How does a small protein grip a surface where greasy side chains sit among charges of both signs? That is the problem posed by this site on an ATPase from Candidatus Manganitrophus noduliformans, where helices, strands and loops all contribute to the surface. The structures and binding outcomes described here all come from computation, not from experiments.

The target sequence, which may be one domain of the protein, is: MRKPGGERITHWLGLQKEYLHDTYKARGKPASPTVCPECGAIFRRGRWSWGVRPAGANEESCPACHRIRDRYPAGILHLSGPFFKAHKEEILNLVRHKEAEAKREHPLCRIMTVAEDEFGVIVTTTDTHLPRRIGEALWHAYHGELDLHYGQDPRLIRMNWKA

The starting design is a helical minibinder of 88 residues: SREMIENIKEVLKFMEENPPPEYKEALKEIVKEFEELIDKFAESPGENKEKYLEKVEELKKKAQGVDEDQRIDLIVLLMMLEGLIENQ

Predicted structure:
Amino acid sequence: MRKPGGERITHWLGLQKEYLHDTYKARGKPASPTVCPECGAIFRRGRWSWGVRPAGANEESCPACHRIRDRYPAGILHLSGPFFKAHKEEILNLVRHKEAEAKREHPLCRIMTVAEDEFGVIVTTTDTHLPRRIGEALWHAYHGELDLHYGQDPRLIRMNWKA
Amino acid sequence: SREMIENIKEVLKFMEENPPPEYKEALKEIVKEFEELIDKFAESPGENKEKYLEKVEELKKKAQGVDEDQRIDLIVLLMMLEGLIENQ
Repeated sequence: MRKPGGERITHWLGLQKEYLHDTYKARGKPASPTVCPECGAIFRRGRWSWGVRPAGANEESCPACHRIRDRYPAGILHLSGPFFKAHKEEILNLVRHKEAEAKREHPLCRIMTVAEDEFGVIVTTTDTHLPRRIGEALWHAYHGELDLHYGQDPRLIRMNWKA
Repeated sequence: SREMIENIKEVLKFMEENPPPEYKEALKEIVKEFEELIDKFAESPGENKEKYLEKVEELKKKAQGVDEDQRIDLIVLLMMLEGLIENQ
């Protein structure tokens, strides 16, 4: 996030809240306990966590594995600029490290894809918080410009980091 | 799914109707080709998978020619369609 002087908020034109959200709006919550057969995350007492698989648990894909299968992101991080290009592998290693930290604490926080374009790298995530967490880590480590985009719906977020 | 396809089309229509002025013609061309790809895929989802994926990559390259915000949105939408095609 930017330090004092105001928050820069740019409308995310082109992607609508309802468009990205409704595909994963399930009727009701999974039964407790439920295990995601793809990743092993456990739904219990209203939350997903890591742990030992409970005996007799139901099986249902967690929201993160659903999004990964469908390539339907909840968050976007764009990395660009001449410093990024010069230090690409180092910066992407930090990105993966921050994902690993977040995933240990919150099973649904994952990177989905890392796609190159001519100007940089687009990272998509299964949650709305990971782009900010990574962007802030990059800003603290290297400075540069950090620009947070909100759509008309706060559930849709894009973090831009340029250095 | 059909719902995701309709949502992609709604976003594309919004982009075409609200383009940054200097990218209006480039964006119009990309959106037209994207919508044509969607329509062909919707008519024959299990056929021509390689041809659909090749067109996705072509459109990703064309997206490099528009502004940053539209480019990122287009690439994300193309990755979503790519997932639908690959799951066929």

The binder meets the target mainly through helices 1 and 4. Each candidate mutates the parent sequence, meaning the best design up to that point. Both chains happen to have an R71, so watch which is which.

## G83A

What does one extra methyl group on helix 4 do? G83A is predicted to strengthen binding. The glycine only grazes the target's R71, whereas alanine rests against both D70 and R71 of the target. It probably fills a small gap, and alanine also suits a helix better than glycine does. A83 joins the parent sequence.

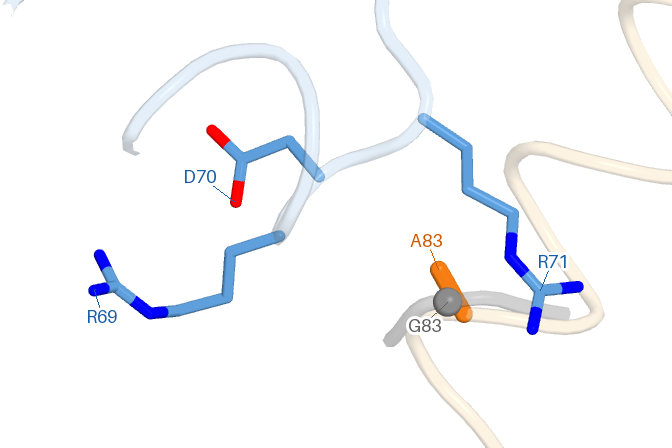
G83A beside target R69, D70 and R71, with the old side chain in gray, the new one in orange and target residues in blue. Only one of the repeated predictions is pictured each time, with dashes for its possible hydrogen bonds; only those that persist from model to model count as bonds in the text.

## N7H

How does N7H fare in helix 1? Predicted affinity falls, so N7 stays. The asparagine has no consistent partner in the parent sequence, while histidine lies against target Y19 and R155 and hydrogen-bonds to target D153. The binder also shifts, so these new contacts may reflect a different, less favorable fit.

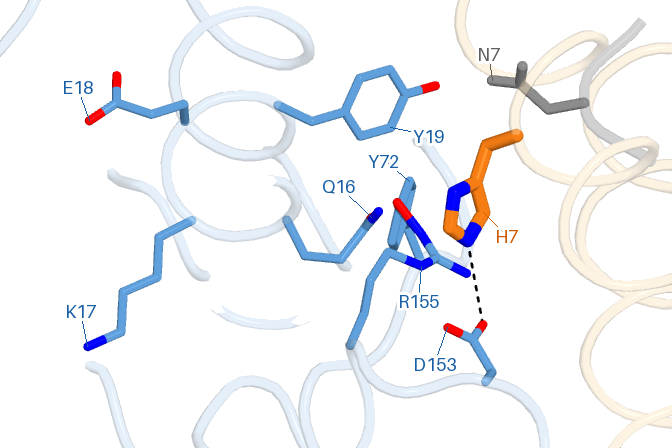
N7H with target residues including Y19, D153 and R155.

## E68D/E86F

What if two helix 4 glutamates change together, as in E68D/E86F? This candidate is expected to be a much weaker binder and is dropped. The shorter D68 loses the salt bridge to target K162, F86 trades a salt bridge to target R71 for a glancing touch, and the binder moves. Either lost charge pair could be responsible.

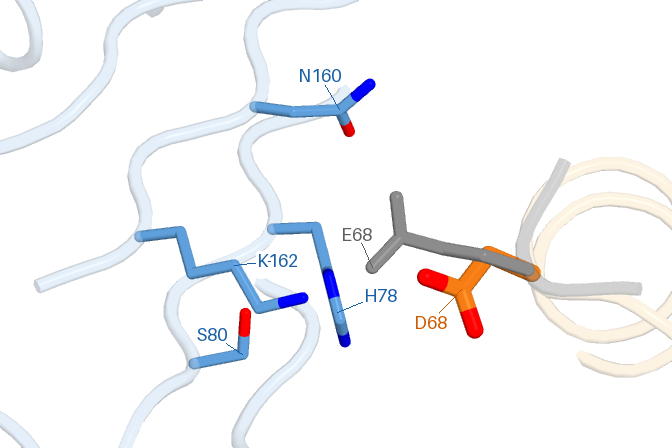
E68D near target H78, S80, N160 and K162.

## N87Q

Does lengthening an amide by one carbon, with N87Q, matter at the end of helix 4? Predicted affinity falls sharply, and the parent sequence stands. Both side chains merely brush target R69, so the contacts do not explain the drop.

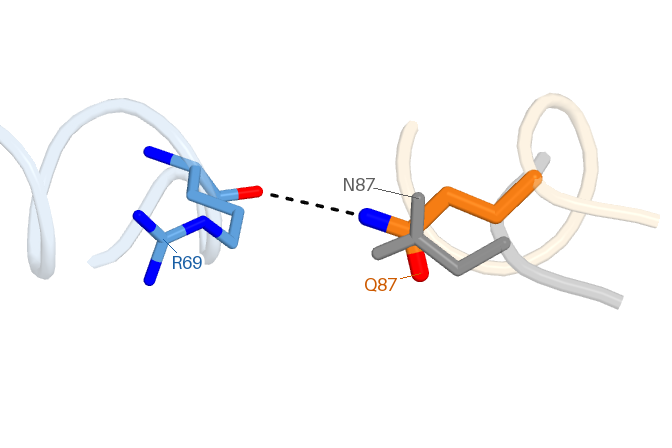
N87Q next to target R69.

## Q64E

What happens when Q64E turns an amide on helix 3 into an acid? The mutation is predicted to be strongly deleterious and is discarded. Glutamine sits against target D117 and E118 and hydrogen-bonds to the latter's backbone. Glutamate instead brings a negative charge close to E118. Repulsion plausibly drives the accompanying shift, in which binder E82 loses its salt bridge to target R71.

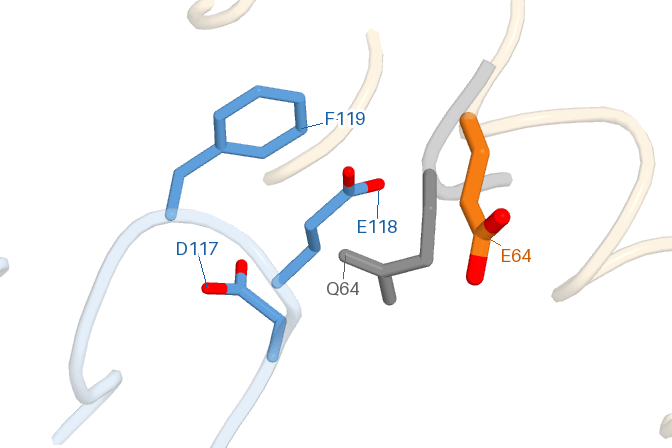
Q64E beside target D117, E118 and F119.

## M4R/N87Q

And if N87Q comes with a helix 1 mutation, as M4R/N87Q? Predicted affinity rises, and both mutations enter the parent sequence. M4 leaned on target D70 and Y72, whereas R4 forms a salt bridge with D70. Q87 now hydrogen-bonds to that same aspartate and to the backbone of target R69. Since N87Q alone fared badly, the arginine seems either to outweigh its cost or to help it find partners.

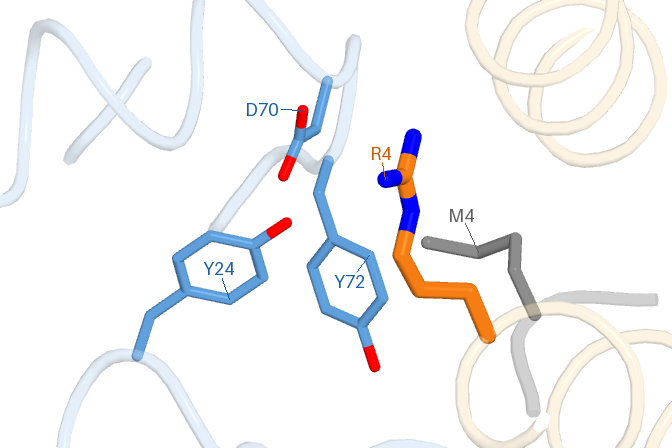
M4R with target Y24, D70 and Y72.

## R4I

How does a branched hydrocarbon compare at this position? R4I is predicted to weaken binding, so R4 remains. Isoleucine touches target D70 and Y72, much as methionine did, but cannot form the salt bridge, and the binder settles differently. Charge pairing appears to be worth more here than nonpolar contact.

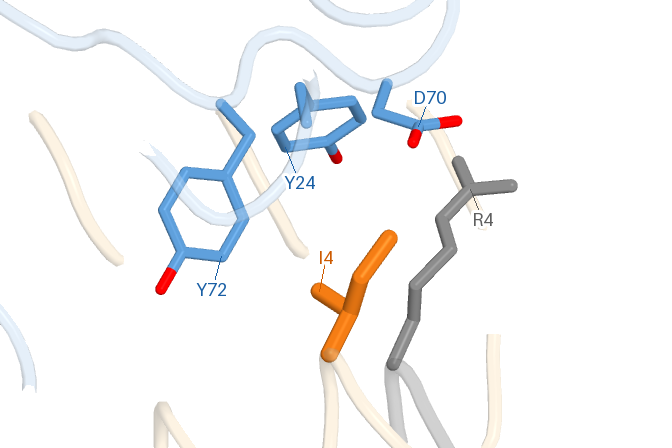
R4I with target Y24, D70 and Y72.

## E10D/R71E

What comes of E10D/R71E, which shortens an acid on helix 1 and reverses a charge on helix 4? The pair is predicted to weaken binding greatly and is left behind. Binder R71 had a salt bridge to target D117 and lay against target F119. E71 gains a backbone hydrogen bond but faces the negative charges of target D117 and E118, and the binder shifts. Position 10 makes little contact either way, so the reversal is the likelier cause, though it is not tested alone.

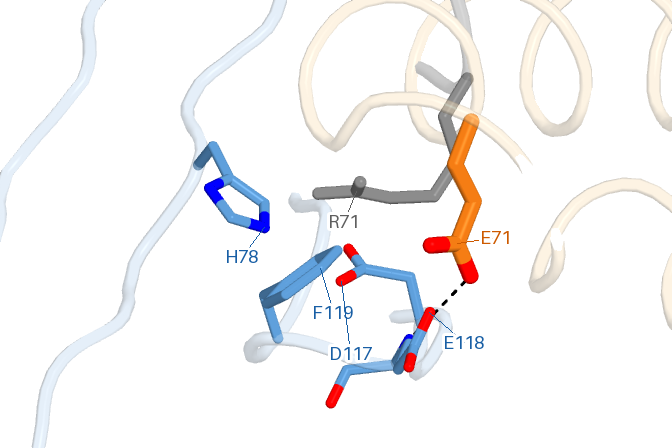
Binder mutation R71E near target D117, E118 and F119.

## E3R/E82D

How about E3R/E82D, on helices 1 and 4? The result is expected to be a weaker binder, and neither mutation is kept. Position 3 gives up faint contacts with target H21 and T23. D82 still pairs with target R71 but no longer lies along it, and binder E86 loses its own bridge to that arginine. Reach may matter as well as charge, although E3R could share the blame.

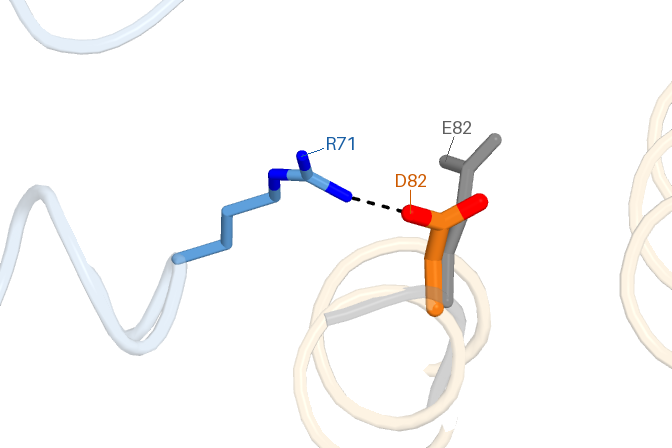
E82D beside target R71.

## R4E

What does reversing the charge at position 4 do? With R4E, predicted affinity falls steeply, and the arginine is retained. The salt bridge to target D70 gives way to two neighboring acids, and helix 1 loses contacts with target L15 and E18. The series fits a simple electrostatic reading: positive is best, uncharged is worse and negative is worst.

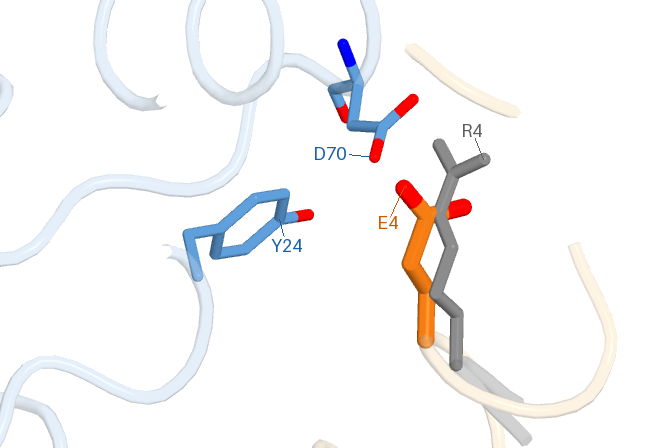
R4E near target Y24 and D70.

## F14L

Does helix 1 need its aromatic ring at position 14? F14L is predicted to be neutral, and the parent sequence keeps F14. Phenylalanine covers target L13, G14 and K17, while leucine scarcely reaches K17. Binder D73 also loses a hydrogen bond to target W12. These contacts apparently contribute little.

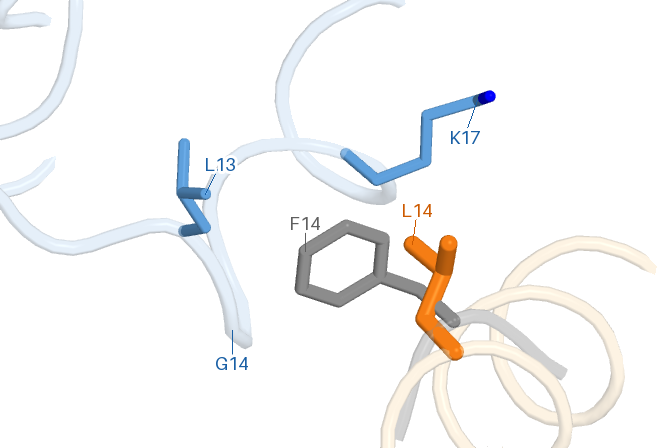
F14L with target L13, G14 and K17.

## A42V/Q64N

What is the effect of A42V/Q64N, on helices 2 and 3? Predicted affinity holds about level, and the pair is not adopted. Neither residue at position 42 engages the target. N64 lets go of target D117 but preserves the hydrogen bond to the backbone of target E118. Set beside Q64E, this suggests that avoiding negative charge matters more here than exact length.

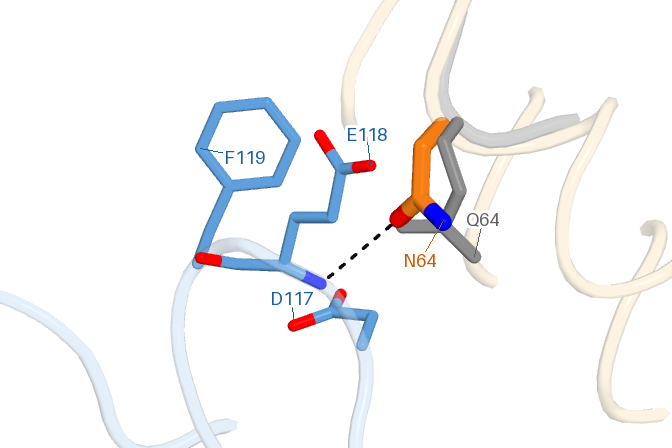
Q64N beside target D117, E118 and F119.

## R4E/E10Y

How does R4E behave with a new aromatic residue on the same helix? R4E/E10Y is predicted to be strongly deleterious and is set aside. E10 only skimmed target K17 and H21, and Y10 finds firmer contact with target Y19. But E4 again sits near target D70, and the binder moves. Whatever the tyrosine offers does not seem to offset that repulsion.

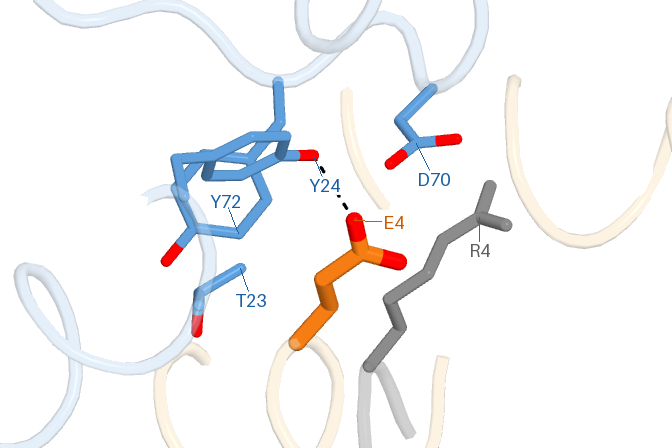
R4E with target T23, Y24, D70 and Y72.

## A83T

Alanine or threonine at position 83? A83T is expected to give a far weaker binder, so alanine stays. Both residues touch target D70 and R71, but with threonine the binder shifts and its V11 leaves target L15 and E18. A side chain branched so near the backbone may fit this spot poorly, and it is also less favorable in a helix.

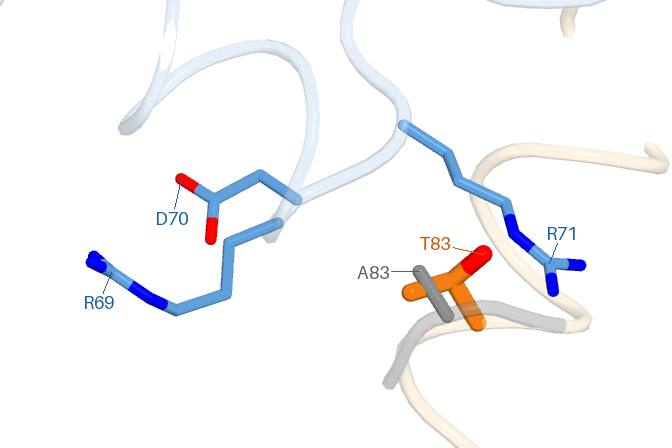
A83T beside target R69, D70 and R71.

## E82Y/Q87Y

What do two tyrosines do to the end of helix 4? E82Y/Q87Y is predicted to weaken binding severely and goes no further. Y82 loses the salt bridge to target R71 and finds no substitute. Y87 gives up the hydrogen bonds to target R69 and D70 for a passing touch on that same R71. The rings seem ill suited to this charged patch, though their effects cannot be separated.

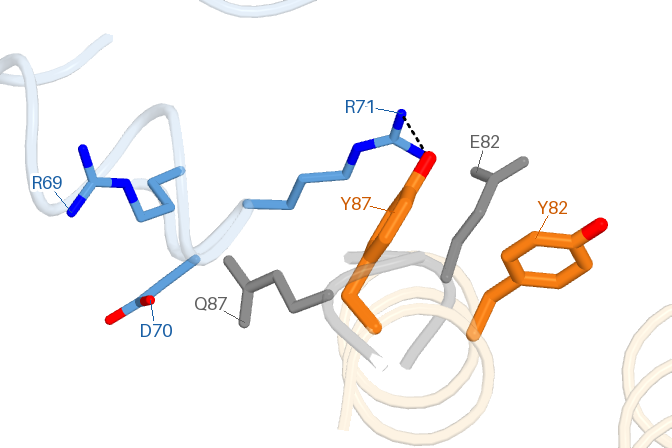
E82Y/Q87Y near target R69, D70 and R71.

## A83Q

What about a longer, flexible side chain at position 83? A83Q brings a large fall in predicted affinity and is rejected. Glutamine keeps alanine's contacts and adds a hydrogen bond to the backbone of target R69. However, binder Q87 loses its bond to that backbone, and binder M79 and E82 stop nestling against target R71. The larger residue probably crowds its neighbors.

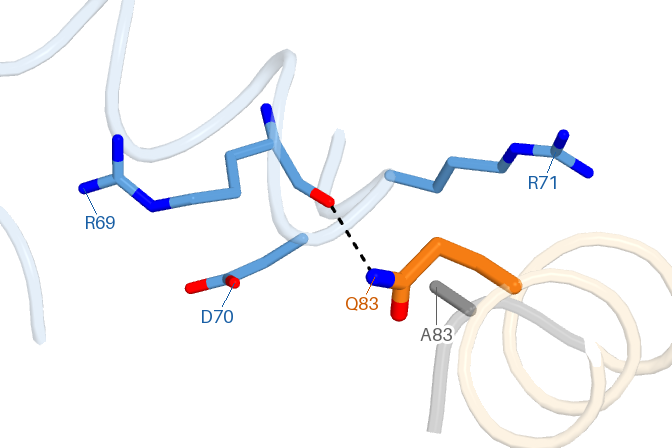
A83Q beside target R69, D70 and R71.

## E6R/F14R

How does helix 1 respond to two more arginines? E6R/F14R is predicted to leave binding about the same, and the parent sequence is unchanged. Position 6 has no lasting contact before or after. R14 leaves the target's L13 patch for its Q152 and P154, gaining a backbone hydrogen bond but approaching the positive target R155. Gains and losses may cancel, or this end of the helix may simply be permissive.

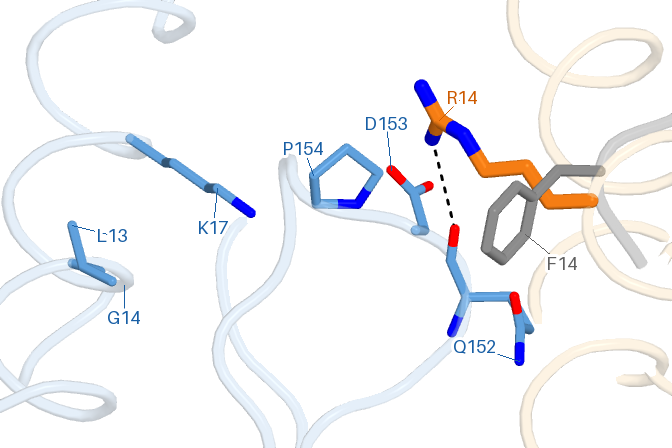
F14R with target residues including L13, K17, Q152 and P154.

## L27I/M79Q

What follows from L27I/M79Q, on helices 2 and 4? The pair is predicted to be beneficial, and both mutations are carried forward. Position 27 stays out of the interface. Q79 keeps methionine's contact with target R71 and adds a hydrogen bond to target T113, even as a few contacts lapse elsewhere, including binder Q64's hydrogen bond. The new polar contact is a plausible cause, but L27I could contribute through the binder's fold.

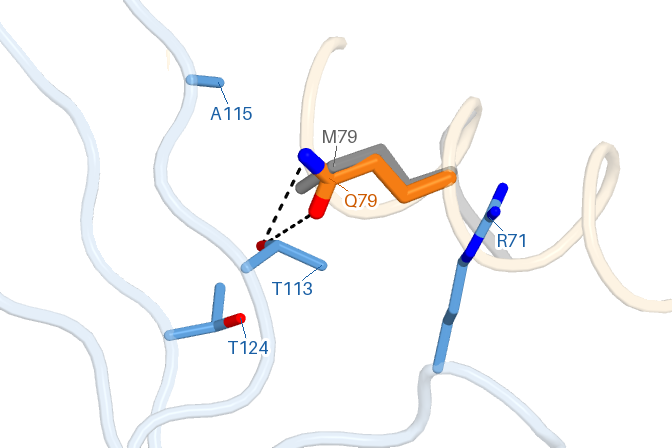
M79Q with target R71, T113, A115 and T124.

## What this target wants

The best design overall carries M4R/L27I/M79Q/G83A/N87Q and is expected to be a much stronger binder than the start, with a confidently modelled interface.

Its sequence is: SRERIENIKEVLKFMEENPPPEYKEAIKEIVKEFEELIDKFAESPGENKEKYLEKVEELKKKAQGVDEDQRIDLIVLLQMLEALIEQQ

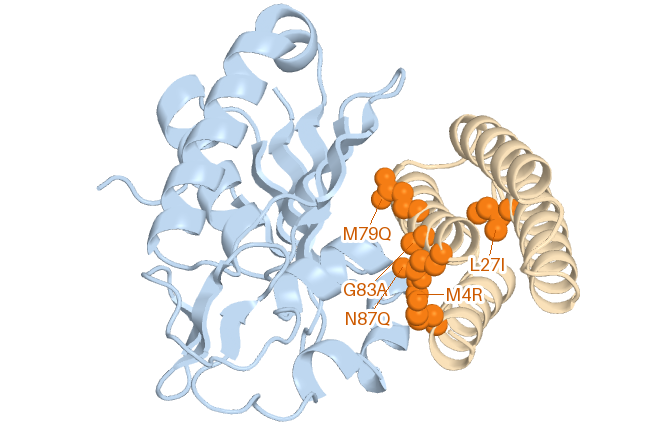
The final complex, with the target in pale blue, the binder in pale orange and side chains that differ from the start as orange spheres.

In the models, helix 4 carries most of the interface. Its I72, I75, V76, L77 and M80 form a nonpolar face over target L15, Y19, Y72, P73, I76 and I122, although no candidate tests those positions.

Around that face, the predictions favor complementary charges: binder R4 at target D70, binder R71 at target D117, binder E68 at target K162, and binder E82 and E86 at target R71. Of these, only position 4 is probed by single mutations. They also favor a small alanine at 83, an uncharged amide at 64 and, alongside their companion mutations, hydrogen-bonding glutamines at 79 and 87. Position 14 appears tolerant.

The predictions argue against acids facing target D70, D117 or E118, against outgrowing alanine at 83 and, less certainly, against shortening the salt-bridging glutamates or putting aromatic rings at the polar end of helix 4.